Changing a minibinder against a CFEM domain protein

The target is an extracellular membrane CFEM domain-containing protein from sordariomyceta.

Target sequence: MKFLFVLLLTASTAYGCGDNAYRCKHPDKSVNDMWKVTHRICDELKEDDCYCSHWAEYYCDPSGDNINEFKRRCNNEGENWYWSEC

Starting binder sequence: MMSLEEFKQLAIKTQMEKMGKDEEYSKKFAEDHAFLFEAMYEYLKENPEVSPEEFLAQFFTNMIKGINPPPEVLEKHKKKMEEAAEQ

Modelled complex:
């Protein structure tokens, strides 16, 4: 009886951010505190997260009109909050 | 296997070598991303055939190229961030 082979095509792909991935930043917050804001807004917009290898952080991968909405919510989170791209 | 502190020092050195960052930047990166390096350390303990030196060299080279670390590392990293956020 032969091994049932499994499709292995996805092992090295998939979690990377594309061209339109963003996070919320604040100069005085920890990486985890900034991620909490990014994650919350991304989840509220029902968008997927992705991993940005260039910055070693989880970003939001919004689509369509949610791109500008994500950016707006980052900027409006509070004083000194802003959006940044992967 | 080396200690976590030794692993973090190796990571600082490796970032300087592979990405051309200075020591101040590399130390701050290691501090800011402590959960990531803790996740890597746990992965390496579970995979003792993987050289920490080679893993870190590949990690920082892959950062330049936009290539993700192993999914197991990413899963451990995200779990650590989530656990910290619940406190």
């Amino acid at each position: 009886m032969k091994f049932l082979f499994v499709l292995l095509l996805t092992a090295s792909t998939a979690y990377g951010c594309g061209d339109n991935a963003y996070r919320c930043k604040h100069p005085d917050k920890s990486v985890n505190d900034m991620w909490k804001v990014t994650h919350r807004i991304c989840d509220e917009l029902k968008e997927d997260d992705c991993y940005c290898s260039h910055w070693a952080e989880y970003y939001c991968d919004p689509s369509g009109d949610n791109i500008n909405e994500f950016k707006r919510r980052c900027n409006n989170e509070g004083e000194n909050w802003y959006w940044s791209e992967c | 296997m080396m200690s976590l502190e030794e692993f973090k020092q190796l990571a600082i050195k490796t970032q300087m070598e592979k990405m051309g960052k200075d020591e101040e930047y590399s130390k701050k990166f290691a501090e800011d991303h402590a959960f990531l390096f803790e996740a890597m350390y746990e992965y390496l303990k579970e995979n003792p055939e993987v050289s920490p030196e080679e893993f870190l060299a590949q990690f920082f080279t892959n950062m330049i190229k936009g290539i993700n670390p192993p999914p197991e590392v990413l899963e451990k990293h995200k779990k650590k961030m989530e656990e910290a956020a619940e406190q």

Every structure and every effect on binding described here comes from computation, not from measurement.

The first mutant carries K65N, in the binder's third helix, where Lys65 only grazes the target's His54. Is it predicted to be affinity-enhancing, affinity-reducing or affinity-neutral?

Result: Affinity-neutral, as modelled. Asn65 brushes the same histidine just as lightly, so neither side chain seems to contribute much. The starting sequence remains the working design, the best so far and the basis for the next mutant.

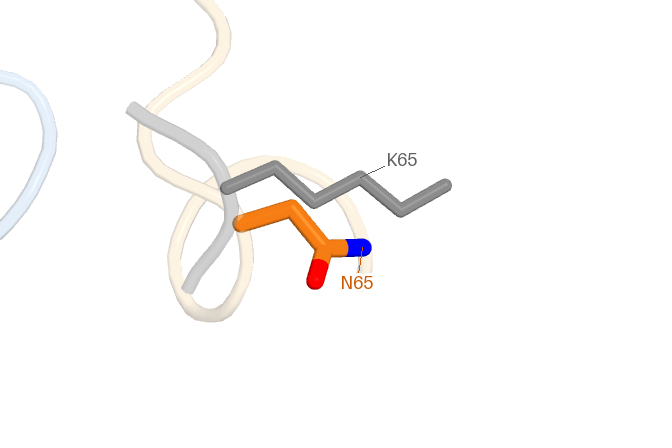
K65N, with no target residue near enough to draw; close-ups show the old side chain in gray, the new in orange and target residues in blue. These views use one predicted model apiece and draw its polar contacts as dashes; some don't hold up in repeat predictions, and the text doesn't count them.

Met63, in the same helix, makes a backbone hydrogen bond to the target's His54. Is predicted binding up, down or flat after M63L?

Result: Down, sharply. No reliable bound arrangement emerges, and Met63 stays. Branched leucine may fit poorly where flexible methionine can adapt.

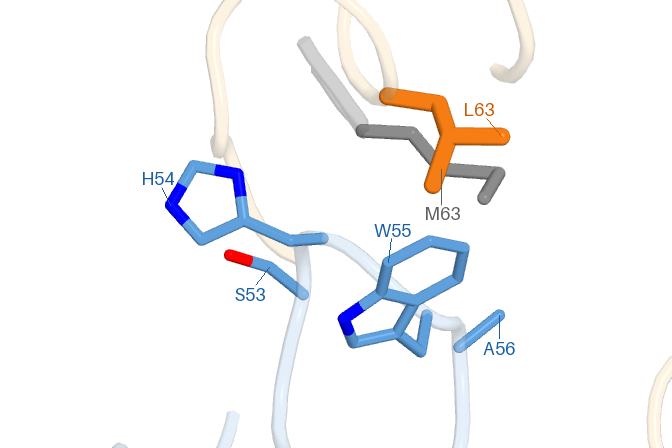
M63L beside target residues Ser53, His54, Trp55 and Ala56.

Leu74, in the binder's fourth helix, rests against the target's Tyr51 and makes a backbone hydrogen bond to its Tyr58. How would you characterise the computed binding outcome of L74F?

Result: Impaired binding is predicted. Phe74 keeps the bond and touches target Tyr15, Tyr51 and Tyr58. However, binder His33 loses its packing with target Ala56, and binder Met63 and Asn68 lose their backbone hydrogen bonds. The larger ring may gain local contact by shifting the rest of the binder. Leu74 stays.

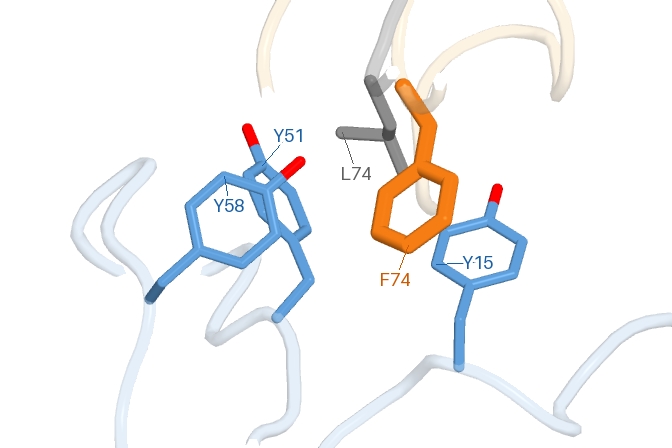
L74F with target residues Tyr15, Tyr51 and Tyr58.

Further along that helix, Ala84 hardly reaches the target's Asn32. Would you categorise A84D as enhancing, reducing or neutral for predicted affinity?

Result: Affinity-enhancing in the model. Asp84 forms a salt bridge with the target's Lys36, a charge pairing that alanine cannot offer and the likely source of the gain. A84D joins the working design.

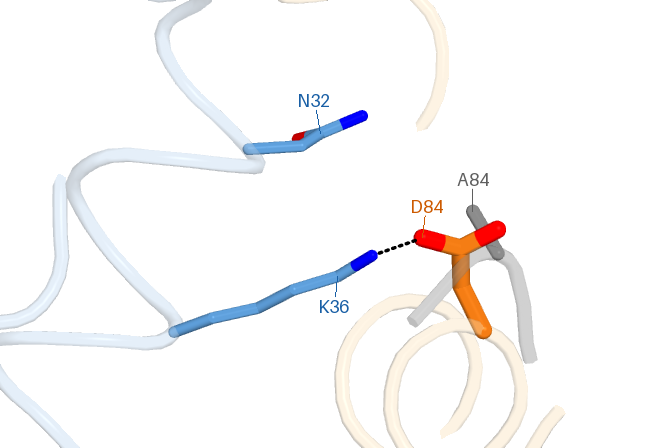
A84D with target residues Asn32 and Lys36.

Asp32, in the binder's second helix, lies against the target's Val31. Up, down or flat: modelled binding after D32Y?

Result: Far down. Tyr32 still meets the valine, and binder His33 gains a hydrogen bond to the backbone of target Ala56. These contacts do not explain the loss. The change is dropped.

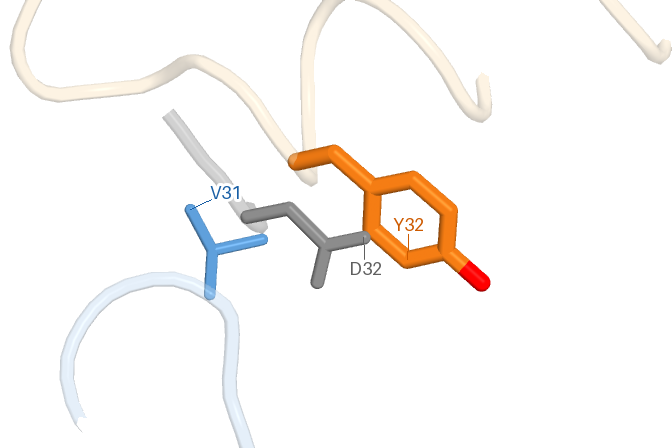
D32Y next to the target's Val31.

The next mutant combines M63E, K78A and M81R. Binder Met63 has its backbone bond to target His54 and touches Ala56. In the fourth helix, Lys78 forms a salt bridge with target Asp49, Met81 lies against target Trp35, and both touch target Tyr58. How is binding expected to fare?

Result: Severely impaired binding is predicted, with no dependable placement of the binder. Putting charges at two packing positions and removing a salt bridge could each hurt, but their effects cannot be separated. None of the changes is kept.

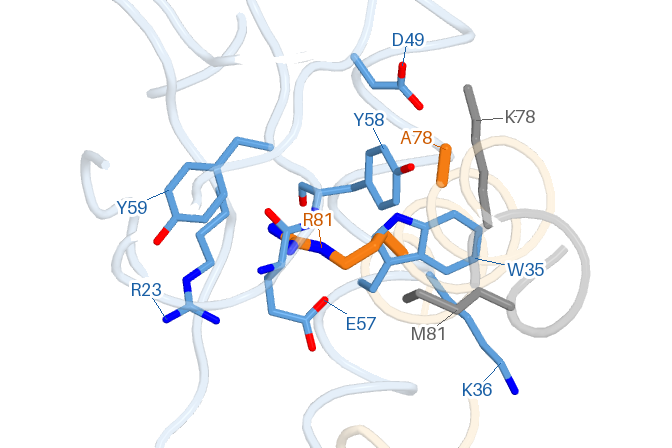
M81R and K78A, laid onto the earlier design's pose, with target residues Arg23, Trp35, Lys36, Asp49, Glu57, Tyr58 and Tyr59.

M63A shortens the binder methionine that contacts target His54 and Ala56. In the model, is this affinity-enhancing, affinity-reducing or affinity-neutral?

Result: Affinity-reducing, by prediction. Ala63 retains the backbone hydrogen bond but no longer packs against target Ala56, suggesting that methionine's reach matters. A new hydrogen bond from binder His33 to that alanine's backbone apparently does not compensate. Met63 stays.

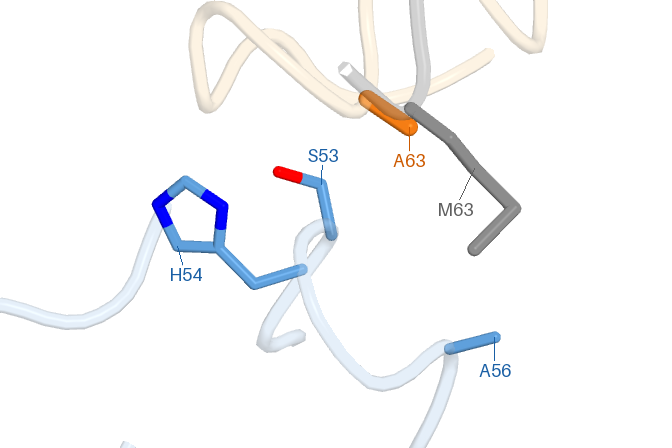
M63A with target residues Ser53, His54 and Ala56.

Binder Phe35, in the second helix, leans on target Asn32; Met63 meets target His54 and Ala56; and the loop residue Ile67 skims target Ser53. Does computed binding go up, down or stay flat with F35H, M63H and I67S together?

Result: Steeply down, and the model cannot settle on a complex. Making three hydrophobic positions more polar may weaken packing at the interface or within the binder, though no single change can be blamed. All are discarded.

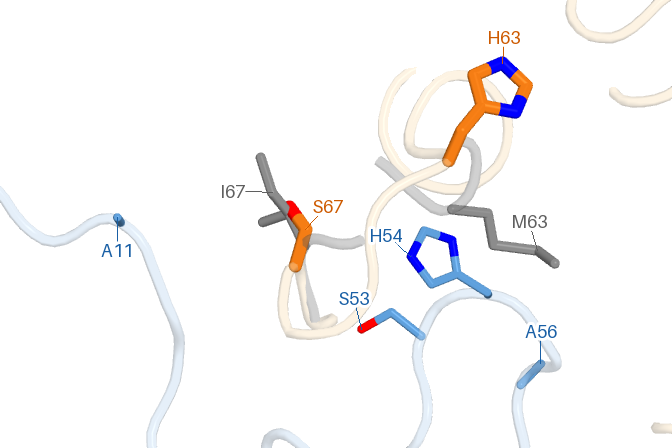
M63H and I67S, laid onto the earlier design's pose, with target residues Ala11, Ser53, His54 and Ala56.

The binder's Met81 nestles against the target's Trp35 and Tyr58. What is the predicted binding outcome of M81G?

Result: Greatly impaired binding, with no trustworthy pose in the model. Glycine offers the aromatic rings no side chain and also tends to destabilise helices, and either effect could contribute. The working design is unchanged.

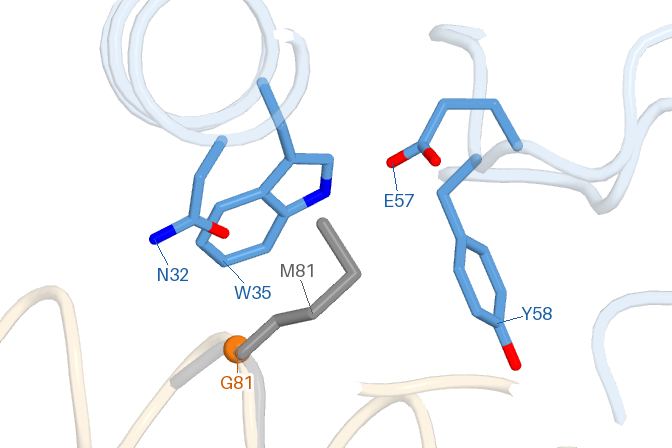
M81G with target residues Asn32, Trp35, Glu57 and Tyr58.

M63N places a short amide where the binder's methionine meets target His54 and Ala56. Which category fits its computed effect on affinity: enhancing, reducing or neutral?

Result: Affinity-reducing, as computed. Asn63 holds no consistent contact with the target, probably because it is too short and polar to replace methionine's packing. It is not adopted.

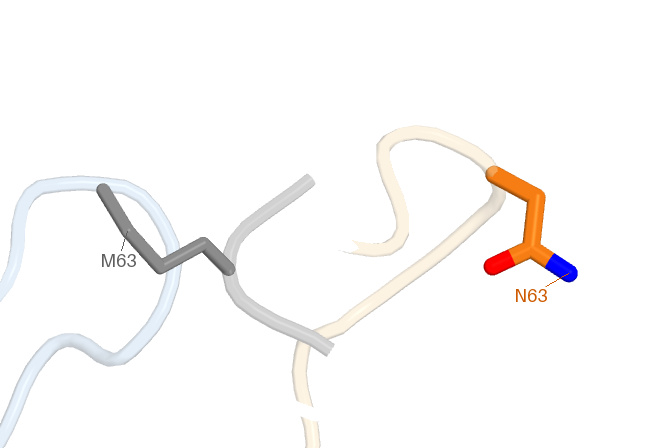
M63N, with the old binder laid onto the new pose and no target residue near enough to draw.

His33, in the binder's second helix, sits against the target's Val31 and Ala56. Up, down or flat: expected binding after H33Y?

Result: Down. Tyr33 keeps both contacts and adds a hydrogen bond to the backbone of target Trp55, so the contacts alone do not account for the decline. The larger ring may fit less comfortably. His33 stays.

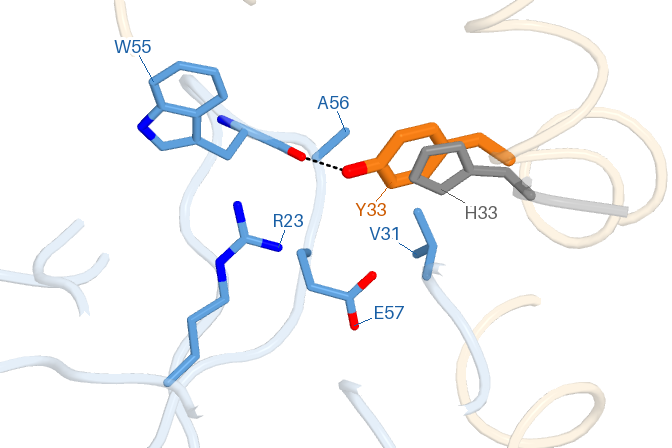
H33Y with target residues Arg23, Val31, Trp55, Ala56 and Glu57.

H33I, N68H and L74M come as a set. Binder His33 touches target Val31 and Ala56, and the loop residue Asn68 hydrogen-bonds to target Ser53 through backbone and side chain. Binder Leu74 meets target Tyr15 and Tyr51, with a backbone bond to Tyr58. How would you describe the modelled outcome?

Result: Heavily impaired binding is predicted, and the binder's position becomes uncertain. Three parts of the interface are altered at once, so this mutant cannot show which matters most. The set is dropped.

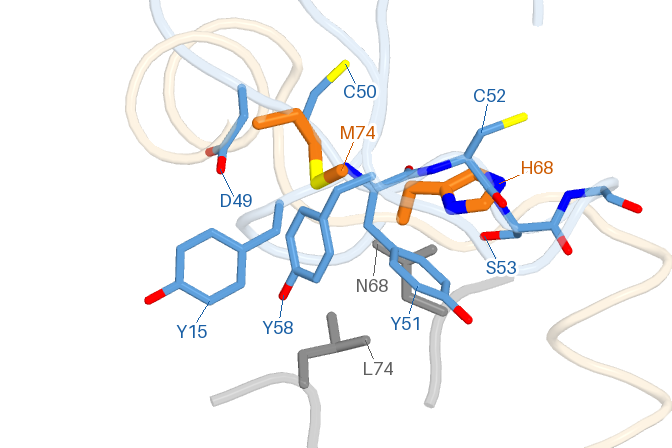
N68H and L74M, laid onto the earlier design's pose, with target residues Tyr15, Asp49, Cys50, Tyr51, Cys52, Ser53, His54 and Tyr58.

H33I alone replaces the binder histidine lying against target Val31 and Ala56. Is it expected to be affinity-enhancing, affinity-reducing or affinity-neutral?

Result: Strongly affinity-reducing in the prediction. Ile33 keeps target Ala56 but loses Val31, and binder Met63 no longer packs against that alanine. Since tyrosine also does worse here, the site may prefer a flat ring of histidine's size. His33 is retained.

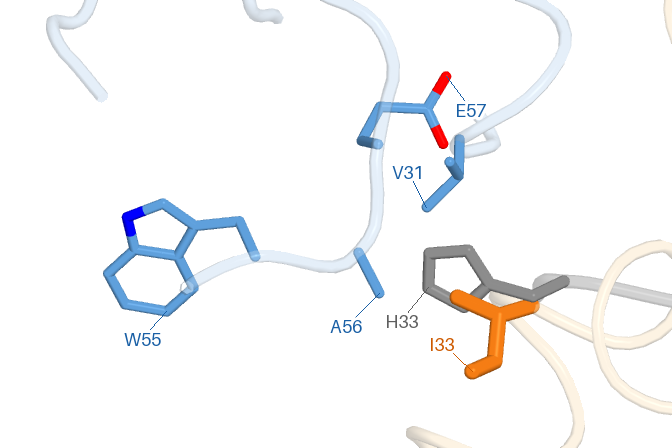
H33I with target residues Val31, Trp55, Ala56 and Glu57.

M63L is now made in the design carrying A84D, where Met63 contacts target His54 and Ala56. Is predicted binding up, down or flat?

Result: Down. This time a complex is modelled, but Leu63 only brushes target Ser53, His54 and Ala56. Hydrophobicity alone seems insufficient, and methionine's long, unbranched shape may be what fits. Met63 stays.

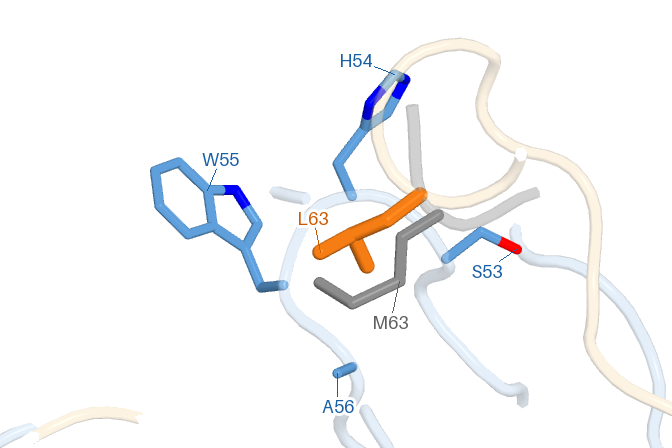
M63L among target residues Ser53, His54, Trp55 and Ala56.

D32I puts a hydrophobic side chain where the binder's Asp32 touches the target's Val31. How would you characterise its computed effect on binding?

Result: Impaired binding, as modelled. Ile32 still meets the valine, while binder Met63 loses its packing with target Ala56. As with tyrosine, the added bulk or the lost charge may be responsible. Asp32 stays.

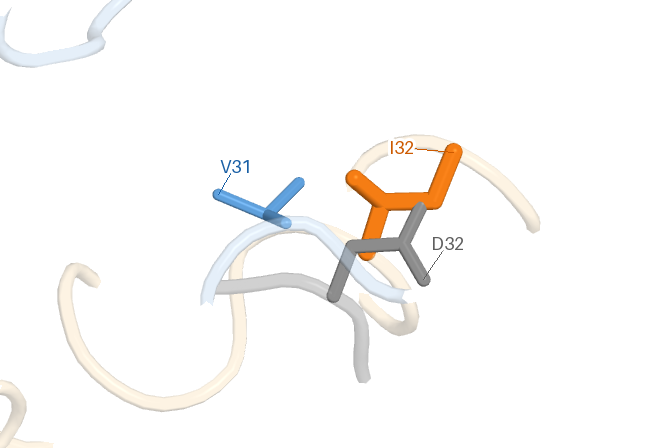
D32I next to the target's Val31.

Binder Asn68 hydrogen-bonds to target Ser53. In the fourth helix, Pro71 grazes target Tyr15 and Asp84 pairs with target Lys36. Are N68L, P71Y and D84E together enhancing, reducing or neutral for modelled affinity?

Result: Roughly affinity-neutral, by prediction. Leu68 trades the hydrogen bonds for packing against target Tyr15, Gly16 and Tyr51. Tyr71 just reaches target Ala14, and Glu84 preserves the salt bridge. Gains and losses may cancel, and the working design stays as it is.

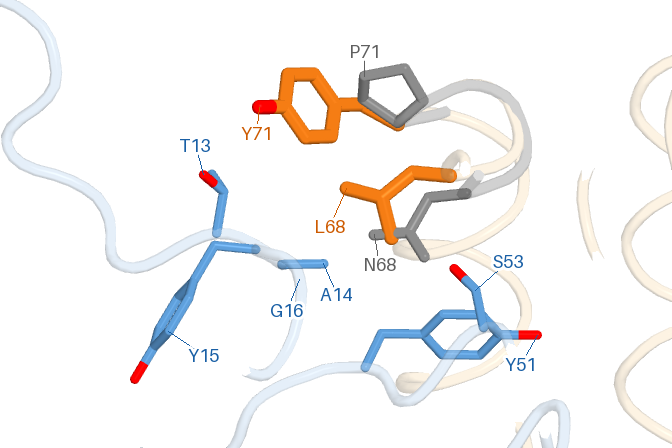
N68L and P71Y with target residues Thr13, Ala14, Tyr15, Gly16, Tyr51 and Ser53.

His77, in the binder's fourth helix, makes only glancing contact with target Tyr51, Ala56 and Tyr58. Up, down or flat: computed binding after H77L?

Result: Up. Leu77 settles against both tyrosines, whose rings probably suit a nonpolar partner better than the more polar histidine. H77L joins A84D in the working design.

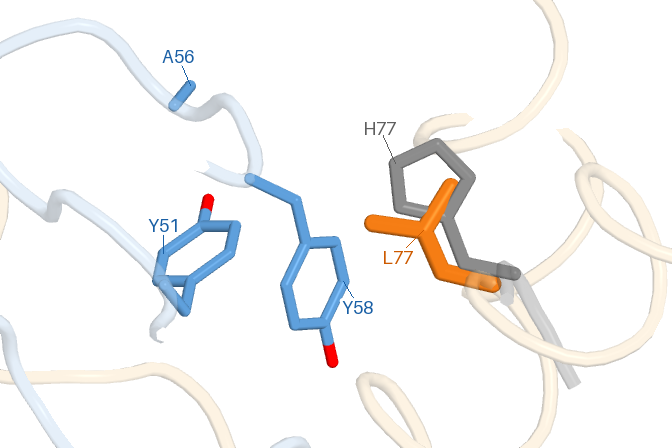
H77L with target residues Tyr51, Ala56 and Tyr58.

Binder Lys78 now touches target Thr13 and Tyr58 and forms a salt bridge with Asp49. Binder Met81 lies against target Trp35 and Tyr58, and Asp84 pairs with target Lys36. What binding outcome is predicted for K78V, M81Y and D84E together?

Result: Improved binding, in the model. Val78 keeps the contacts with target Thr13 and Tyr58, Tyr81 lies against target Asn32 and Trp35, and Glu84 both touches and hydrogen-bonds to that asparagine. Both salt bridges disappear, as do binder Leu74's backbone bond to target Tyr58 and binder Leu77's packing with target Tyr51. A better fit against the target's helix may outweigh these losses, but no one change can take the credit. All three are kept.

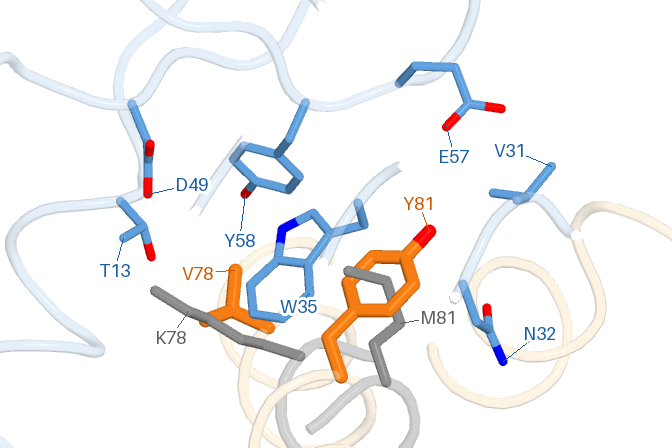
M81Y and K78V with target residues Thr13, Val31, Asn32, Trp35, Asp49, Glu57 and Tyr58.

This mutant is the best design overall. It differs from the start by H77L, K78V, M81Y and A84E, its interface is modelled with confidence, and its predicted binding is far better.

Final binder sequence: MMSLEEFKQLAIKTQMEKMGKDEEYSKKFAEDHAFLFEAMYEYLKENPEVSPEEFLAQFFTNMIKGINPPPEVLEKLVKKYEEEAEQ

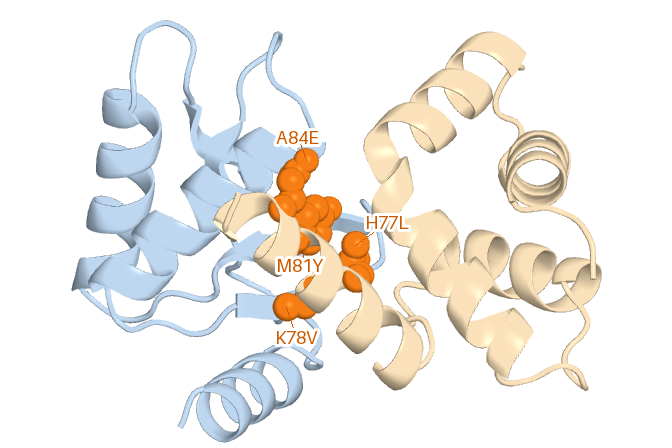
The whole final complex, with the target in pale blue, the binder in pale orange and side chains that differ from the start as orange spheres.

What does this target want from a binder? The predictions favor nonpolar and aromatic side chains along the fourth helix: Leu74 against target Tyr51, Leu77 and Val78 against target Tyr58, and Tyr81 against target Trp35. Valine and tyrosine are supported only in combination with Glu84. An acidic residue suits binder position 84, where it can reach target Lys36 or Asn32, while binder Ala85 rests against that lysine.

Around the target's Val31 and Ala56, the predictions favor keeping the binder's small acidic Asp32, compact His33 ring and long, flexible Met63, since every replacement tried does worse. Binder Phe29 and Phe35 add packing against target Ala56 and Asn32, respectively. In the binder's loop, Pro69 meets target Tyr51, and Gly66 and Ile67 hold target Ser53 through backbone hydrogen bonds.

The predictions argue against tyrosine or isoleucine at binder positions 32 and 33, shorter, branched or polar residues at 63, phenylalanine at 74 and glycine at 81. They also favor judging the interface as a whole, because a mutant can gain a hydrogen bond and fare worse, or give up salt bridges and fare better.